Designing a minibinder against an IclR-ED domain protein

The target, an IclR-ED domain-containing protein from Rhizobiaceae: MGMRLPACCTASGRALLAAMTDEEVKTLYPDEKLPQVTKASTETRTELLAILAEARRKGYAVEKGGTRPHMHSYGARVINSQGRSTAGVAVMLYEGDATPDVESKVVTAVQELANRLSRFGQILA

The starting binder, 91 residues long: DKAAAGVSINKKDIEKDGKKTPSFELVIIAKSYDKLLKKAKKINKIIDKYEKKLEKLKKKAKDGKLSEKEGDKEYKKLFKEMAKELKKAAQ

Modelled complex:
């Protein structure tokens, strides 16, 4: 890993943004036009906010092609003992491997990883 | 695709403009589900190892063998070590 990517374009970033209010997101992205990494990147903040609402409802974030063409990503957030987000975790797969069965297993796995990392800090408390 | 493989547990910004910023990001990139499973097993073993070390640190603090400041320093050291191993395992 060598490059920083806009949070609006990544599954881990979207999981972190979904924990924020719409107003907090608007503060981070004051313009309606969003940073573009690929042609498939979400273009507008309005569209992003709808995506984040879905991620909140589902408990995980999805990003397809917006970071790298032909890559599907699934993300979750790590929280500390105070309920604040401290990290994002994600899995990226080539779209050819992202069958519904594999997708379901990957979503479960990324959520479990996020939970383990969240509990790591709680062990100390 | 070289850029499709990587995991990072470092201080990572959603944005650095003085707003809330997460402390790190961990991304597991795999070319196939079978490779993902292998990475997941390795990652879980690393977390298992560091959880055991953290429990020992917790016991020392409970027994009064560490000040609050010493415990915080040791915790941060363990976290850095775990992050380094996790990053390597994701490659």
């Amino acid at each position: 890993m060598g490059m920083r990517l806009p949070a609006c374009c990544t599954a881990s970033g979207r999981a972190l943004l979904a924990a924020m209010t719409d107003e907090e997101v608007k503060t981070l992205y004051p313009d309606e036009k969003l940073p573009q990494v690929t042609k498939a990147s979400t273009e507008t903040r309005t569209e992003l906010l709808a995506i984040l609402a879905e991620a909140r409802r589902k408990g995980y974030a999805v990003e397809k092609g917006g970071t790298r063409p032909h890559m599907h990503s699934y993300g979750a957030r790590v929280i500390n003992s105070q309920g604040r987000s401290t990290a994002g975790v994600a899995v990226m797969l080539y779209e050819g491997d992202a069958t519904p069965d594999v997708e379901s297993k990957v979503v479960t796995a990324v959520q479990e990883l996020a939970n383990r990392l969240s509990r790591f800090g709680q062990i100390l408390a | 695709d070289k850029a499709a493989a990587g995991v990072s547990i470092n201080k990572k910004d959603i944005e650095k403009d003085g707003k809330k910023t997460p402390s790190f990001e961990l991304v597991i990139i795999a070319k196939s589900y079978d490779k993902l499973l292998k990475k997941a097993k390795k990652i879980n073993k690393i977390i298992d190892k560091y959880e055991k070390k953290l429990e020992k640190l917790k016991k020392k603090a409970k027994d009064g063998k560490l000040s609050e400041k010493e415990g915080d320093k040791e915790y941060k050291k363990l976290f850095k070590e775990m992050a380094k191993e996790l990053k390597k395992a994701a490659q």

The binder's strand, residues 24 to 30, pairs with the target's strand at G88, A90 and M92. Its two helices lie against the target helix bearing R116, F120 and I123, and its N-terminal loops pass near target L16. Every structure and outcome here is a model prediction, so experiments might show different effects on binding. All mutations are in the binder, each made on the working design, the best so far.

1. What happens with F24L and E51D together? Strand residue F24 rests against target A87, and E51, in the first helix, forms a salt bridge with target R116. Computed binding holds level, and neither mutation is kept. L24 retains its backbone hydrogen bond to target G88 but leaves A87, while D51 pairs with both R116 and R119 of the target. Gains and losses may cancel.

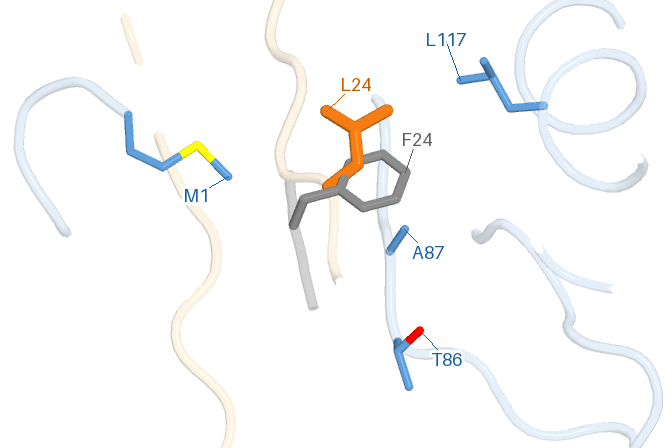
F24L near target T86, A87 and L117, with the old side chain gray, the new one orange and target residues blue. Throughout, dashed lines are the polar contacts of just the one model drawn; the text goes by what most predictions agree on, which may be fewer bonds.

2. How does I28W fare in the middle of the strand, where isoleucine touches target V91? The modelled interface deteriorates, so I28 stays. Tryptophan keeps the backbone pairing and also reaches target L113, but the binder shifts, suggesting that the ring is too bulky here.

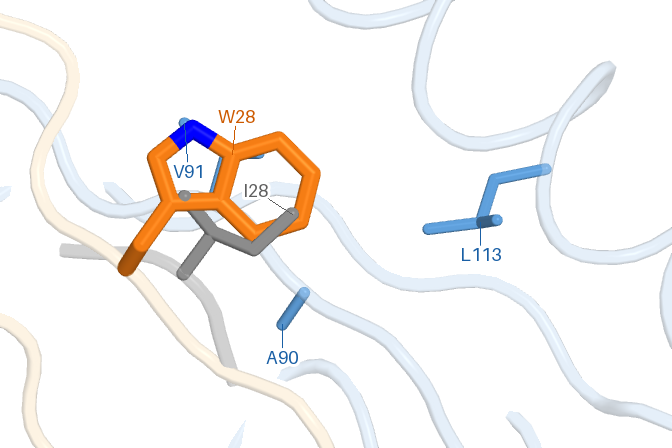
I28W with target A90, V91 and L113.

3. What about A4P with L54A? Loop residue A4 grazes target R68, and L54, in the first helix, contacts target F120 and I123. Computed binding goes up, and both mutations enter the working design. P4 settles against R68, A54 keeps both partners, and binder K58 reaches target L124. A stiffer loop or a closer helix fit could be responsible.

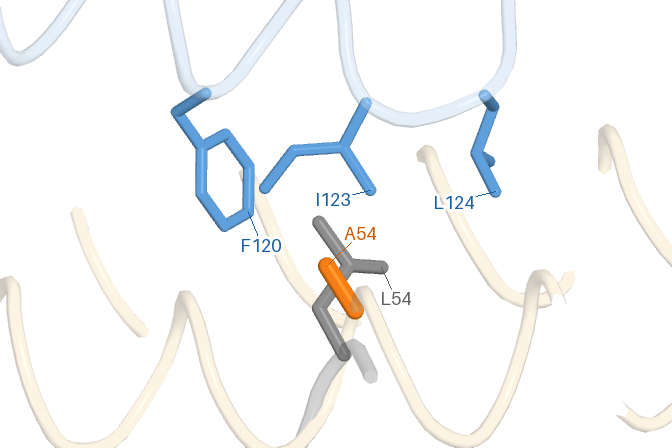
L54A with target F120, I123 and L124.

4. What does I47F do in the first helix, where isoleucine lies against target R116 and L117? Computed binding goes down, and I47 remains. The ring touches the same residues, but binder N44 loses a backbone hydrogen bond with R116. The extra bulk may disturb this neighbouring contact.

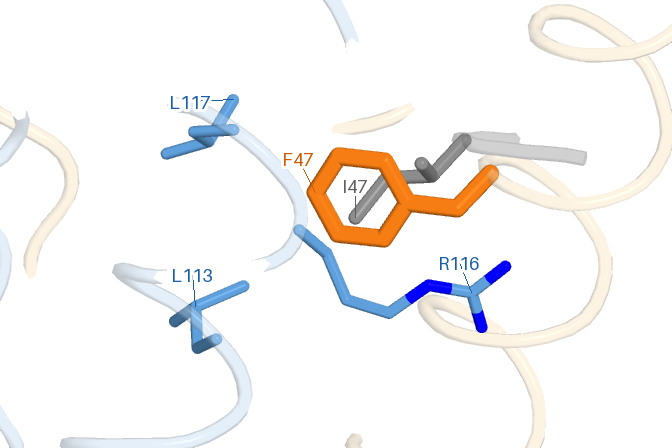
I47F with target L113, R116 and L117.

5. Suppose P4E accompanies F24I, replacing the residues that contact target R68 and A87? The modelled interface deteriorates, and the pair is dropped. E4 finds no lasting partner, I24 keeps only its backbone bond, and the binder moves. Leucine was tolerated at 24, which hints at the lost proline, though isoleucine's branched shape could also matter.

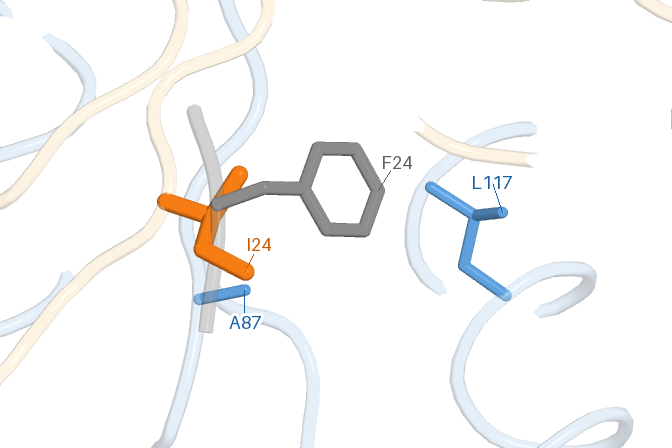
F24I with target A87 and L117.

6. Does E55N matter, at a first-helix position that just brushes target I123? Computed binding is essentially unchanged, and E55 stays. Asparagine makes the same glancing contact, so the charge here probably contributes little.

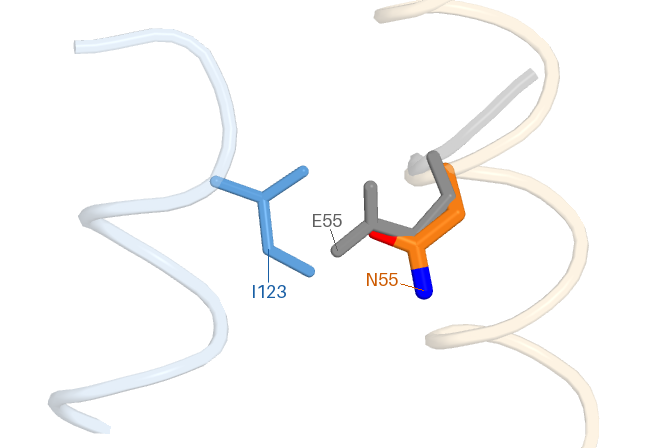
E55N with target I123.

7. What follows from Y75F, in the second helix, where tyrosine meets target F120, G121 and L124? The modelled interface improves, and F75 joins the working design. Phenylalanine keeps all three partners. Only a hydroxyl has gone, and this greasy patch plausibly prefers a ring with no polar group to bury.

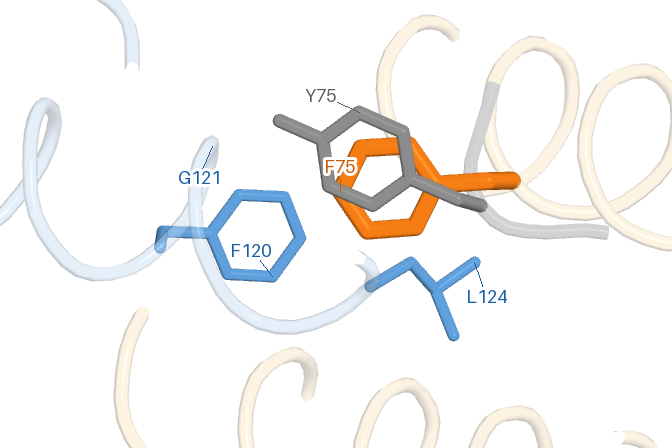
Y75F with target F120, G121 and L124.

8. How do Y33N and E55K play out? Y33, at the start of the first helix, covers target V102, K105 and V106, while E55 skims target I123. Computed binding goes down sharply, and both are discarded. N33 only grazes V102, whereas K55 touches as lightly as before. Losing the ring is the likelier cause, although E55K is not tested alone.

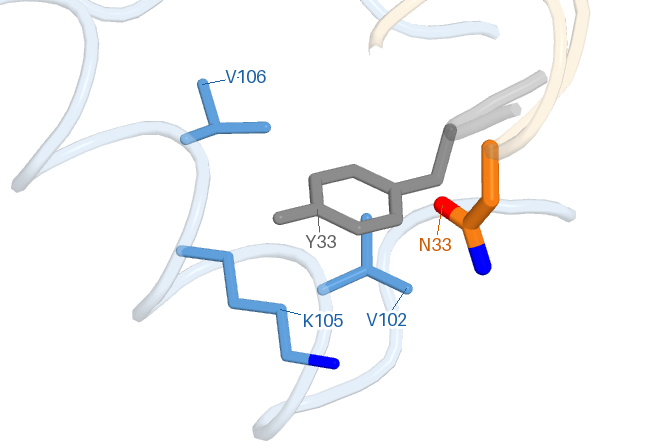
Y33N with target V102, K105 and V106.

9. And M82A, in the second helix, where methionine leans on target F120? The modelled interface deteriorates badly, so M82 is retained. Alanine still touches F120, but the binder shifts, and its loops lose contacts with target R68, M20 and L16. The long side chain probably fills space that holds the whole arrangement in position.

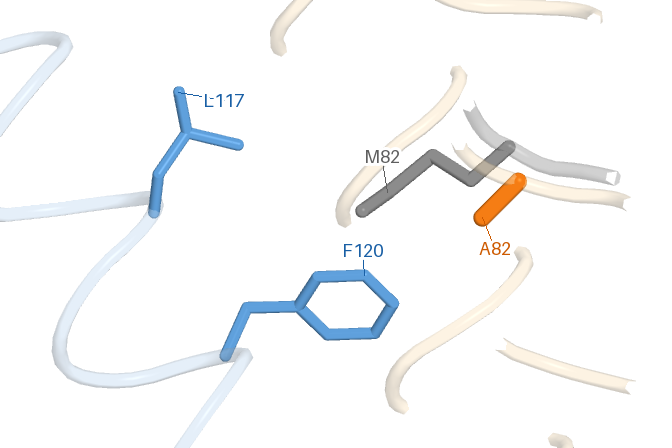
M82A with target L117 and F120.

10. What comes of E15A with K31D? Loop residue E15 has no regular target partner, and K31, just past the strand, lies against target Y94. Computed binding stays about level, and neither is adopted. A15 remains free, D31 skims target Y94 and D97, and binder I9 and D13 gain contacts elsewhere. Neither original side chain appears essential.

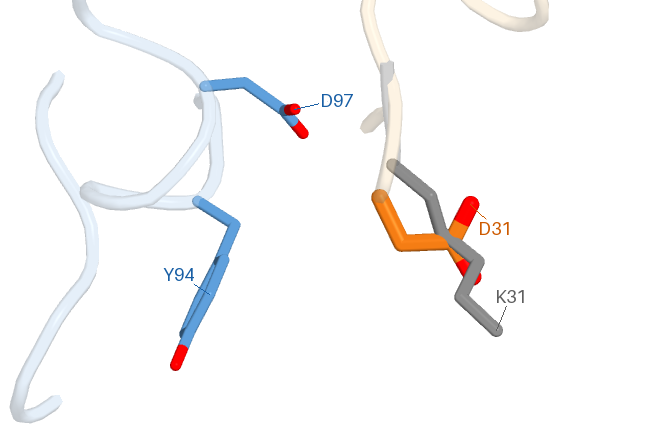
K31D with target Y94 and D97.

11. Where do K19R and Y33A lead? Loop residue K19 makes no consistent target contact, while Y33 spans target V102, K105 and V106. Down goes computed binding, and the working design stands. R19 is also unengaged, and A33 scarcely reaches V102 and K105. As in trial 8, the missing ring is the probable cause.

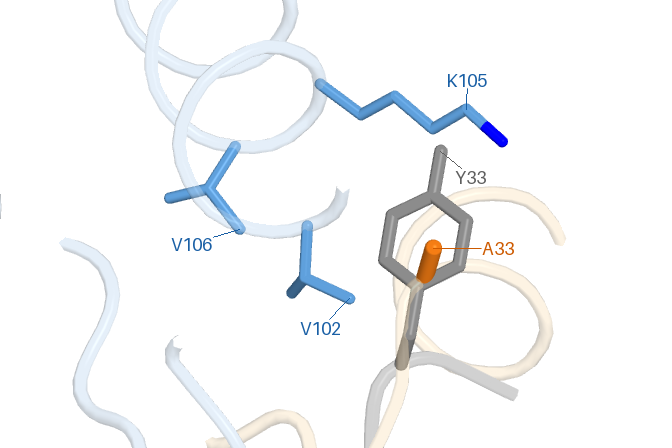
Y33A with target V102, K105 and V106.

12. What if A54W comes with F75I? A54 sits against target F120 and I123, and F75 against target F120, G121 and L124. The modelled interface deteriorates severely, and both are rejected. W54 adds target Q122, but I75 trades all its partners for I123. Crowding at 54, loss of the ring at 75, or both could explain this.

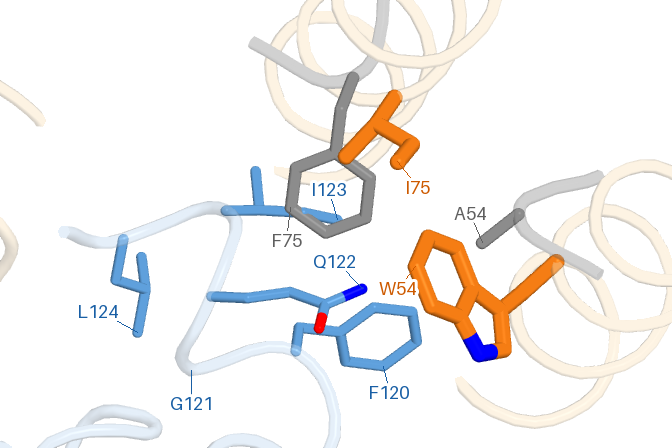
A54W and F75I with target F120, G121, Q122, I123 and L124.

13. How does L26K behave alongside E55N? Strand residue L26 touches target V89 and makes backbone bonds to target G88 and A90, while E55 brushes target I123. Computed binding goes down steeply, and neither is kept. K26 loses those bonds and merely grazes G88, and the binder shifts. Since E55N alone was neutral, the likely cause is a charge placed where a hydrophobic side chain fitted.

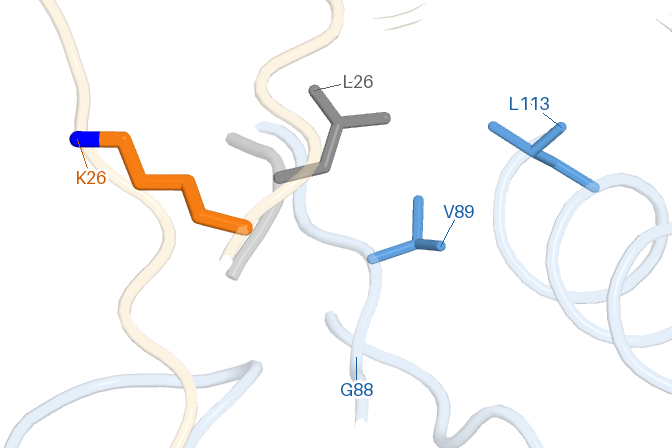
L26K with target G88, V89 and L113.

14. What about V7F and K20D, at loop positions that have no settled target contact? The modelled interface improves, and the working design takes both. F7 rests against target T10, and D20 forms a salt bridge with target R84, which lysine would tend to repel. Either new anchor, or both, may account for the gain.

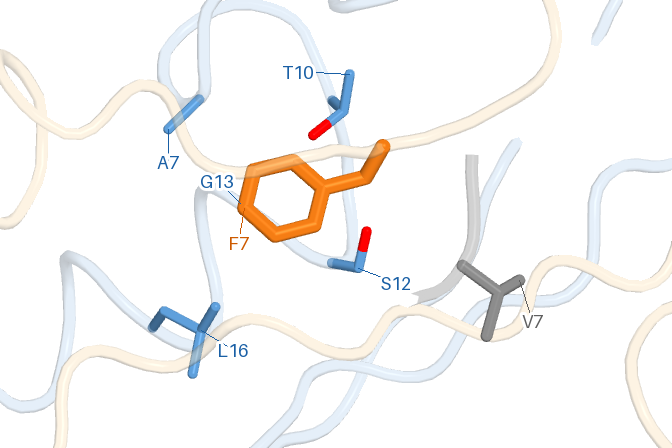
V7F with target A7, T10, S12, G13 and L16, the old binder laid onto the new pose.

15. Does S8G change anything, given that this loop serine touches target R4 and hydrogen-bonds to the backbone of target M3? Computed binding hardly moves, and S8 stays. Glycine only skims target M3 and L5, so the serine's bond seems dispensable, perhaps because water can replace it.

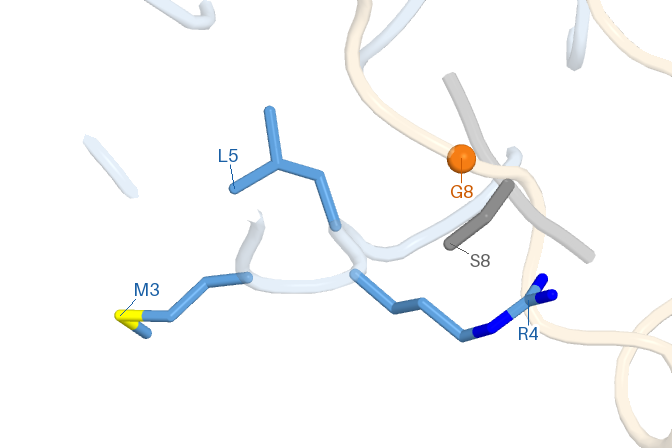
S8G with target M3, R4 and L5.

16. What do A5Y and T21M bring to loop positions without regular target partners? The modelled interface is about as good as before, and neither is carried forward. Y5 reaches target R4, while M21 remains unengaged. An added loop contact need not bring a predicted gain.

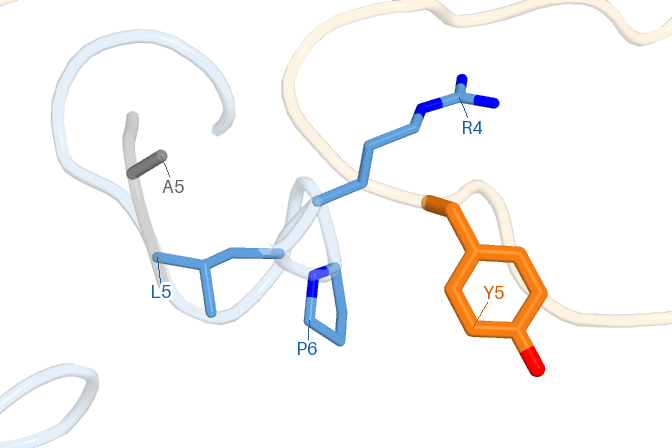
A5Y with target R4, L5 and P6, the old binder laid onto the new pose.

17. How about S32N, between the strand and first helix, where serine shares a backbone hydrogen bond with target D97? Computed binding is little changed, so S32 remains. Asparagine loses the bond but still lies against D97, which apparently serves about as well.

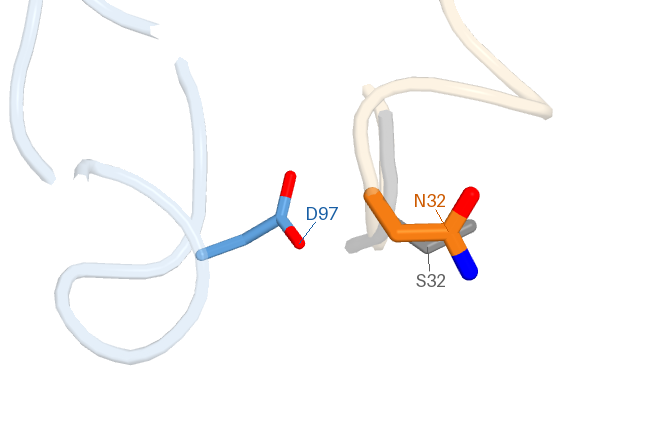
S32N with target D97.

18. What results from Y33L with I47F? Y33 hydrogen-bonds with target D97 and covers target V102, K105 and V106, while I47 meets target R116 and L117. The modelled interface deteriorates, and both are dropped. L33 keeps only K105, the binder shifts, and its N44 again loses the backbone bond with R116. I47F was unfavourable alone, so leucine's share is uncertain.

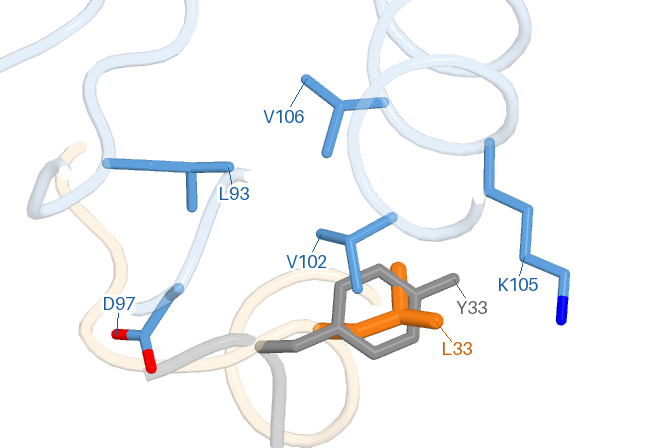
Y33L with target L93, D97, V102, K105 and V106.

The best design overall comes from trial 14 and carries A4P, V7F, K20D, L54A and Y75F. Its modelled interface is confidently predicted and greatly improved over the start.

Its sequence: DKAPAGFSINKKDIEKDGKDTPSFELVIIAKSYDKLLKKAKKINKIIDKYEKKAEKLKKKAKDGKLSEKEGDKEFKKLFKEMAKELKKAAQ

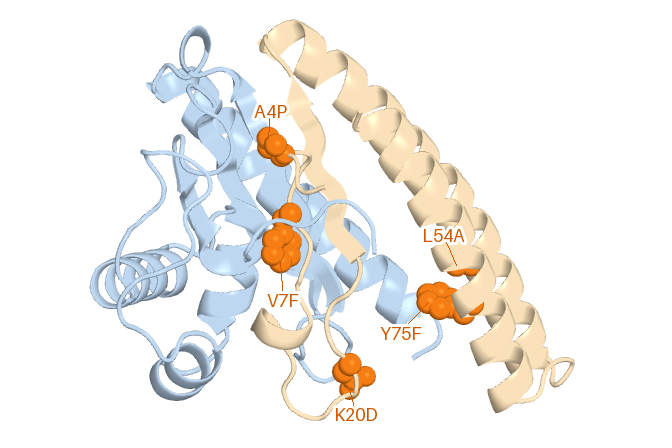
The final complex, with the target pale blue, the binder pale orange and side chains that differ from the start as orange spheres.

What does this target want? The predictions favor a binder strand paired with target G88, A90 and M92, with moderately sized hydrophobic side chains at 26 and 28. Around target F120, they favor phenylalanine at 75 and a long methionine at 82, with alanine sufficient at 54. Tyrosine at 33 covers target V102, K105 and V106, and every design replacing it fares worse, though always with another mutation present. Beside target R116, they favor isoleucine at 47, among the hydrogen-bonding N44 and the acidic D48 and E51.

In the loops, proline at 4, phenylalanine at 7 and aspartate at 20 belong to favored pairs of mutations, while positions 8, 32 and 55 tolerate the single changes tried. The predictions argue against a charge at 26, large rings at 28 or 47, and shrinking the side chains at 33 or 82.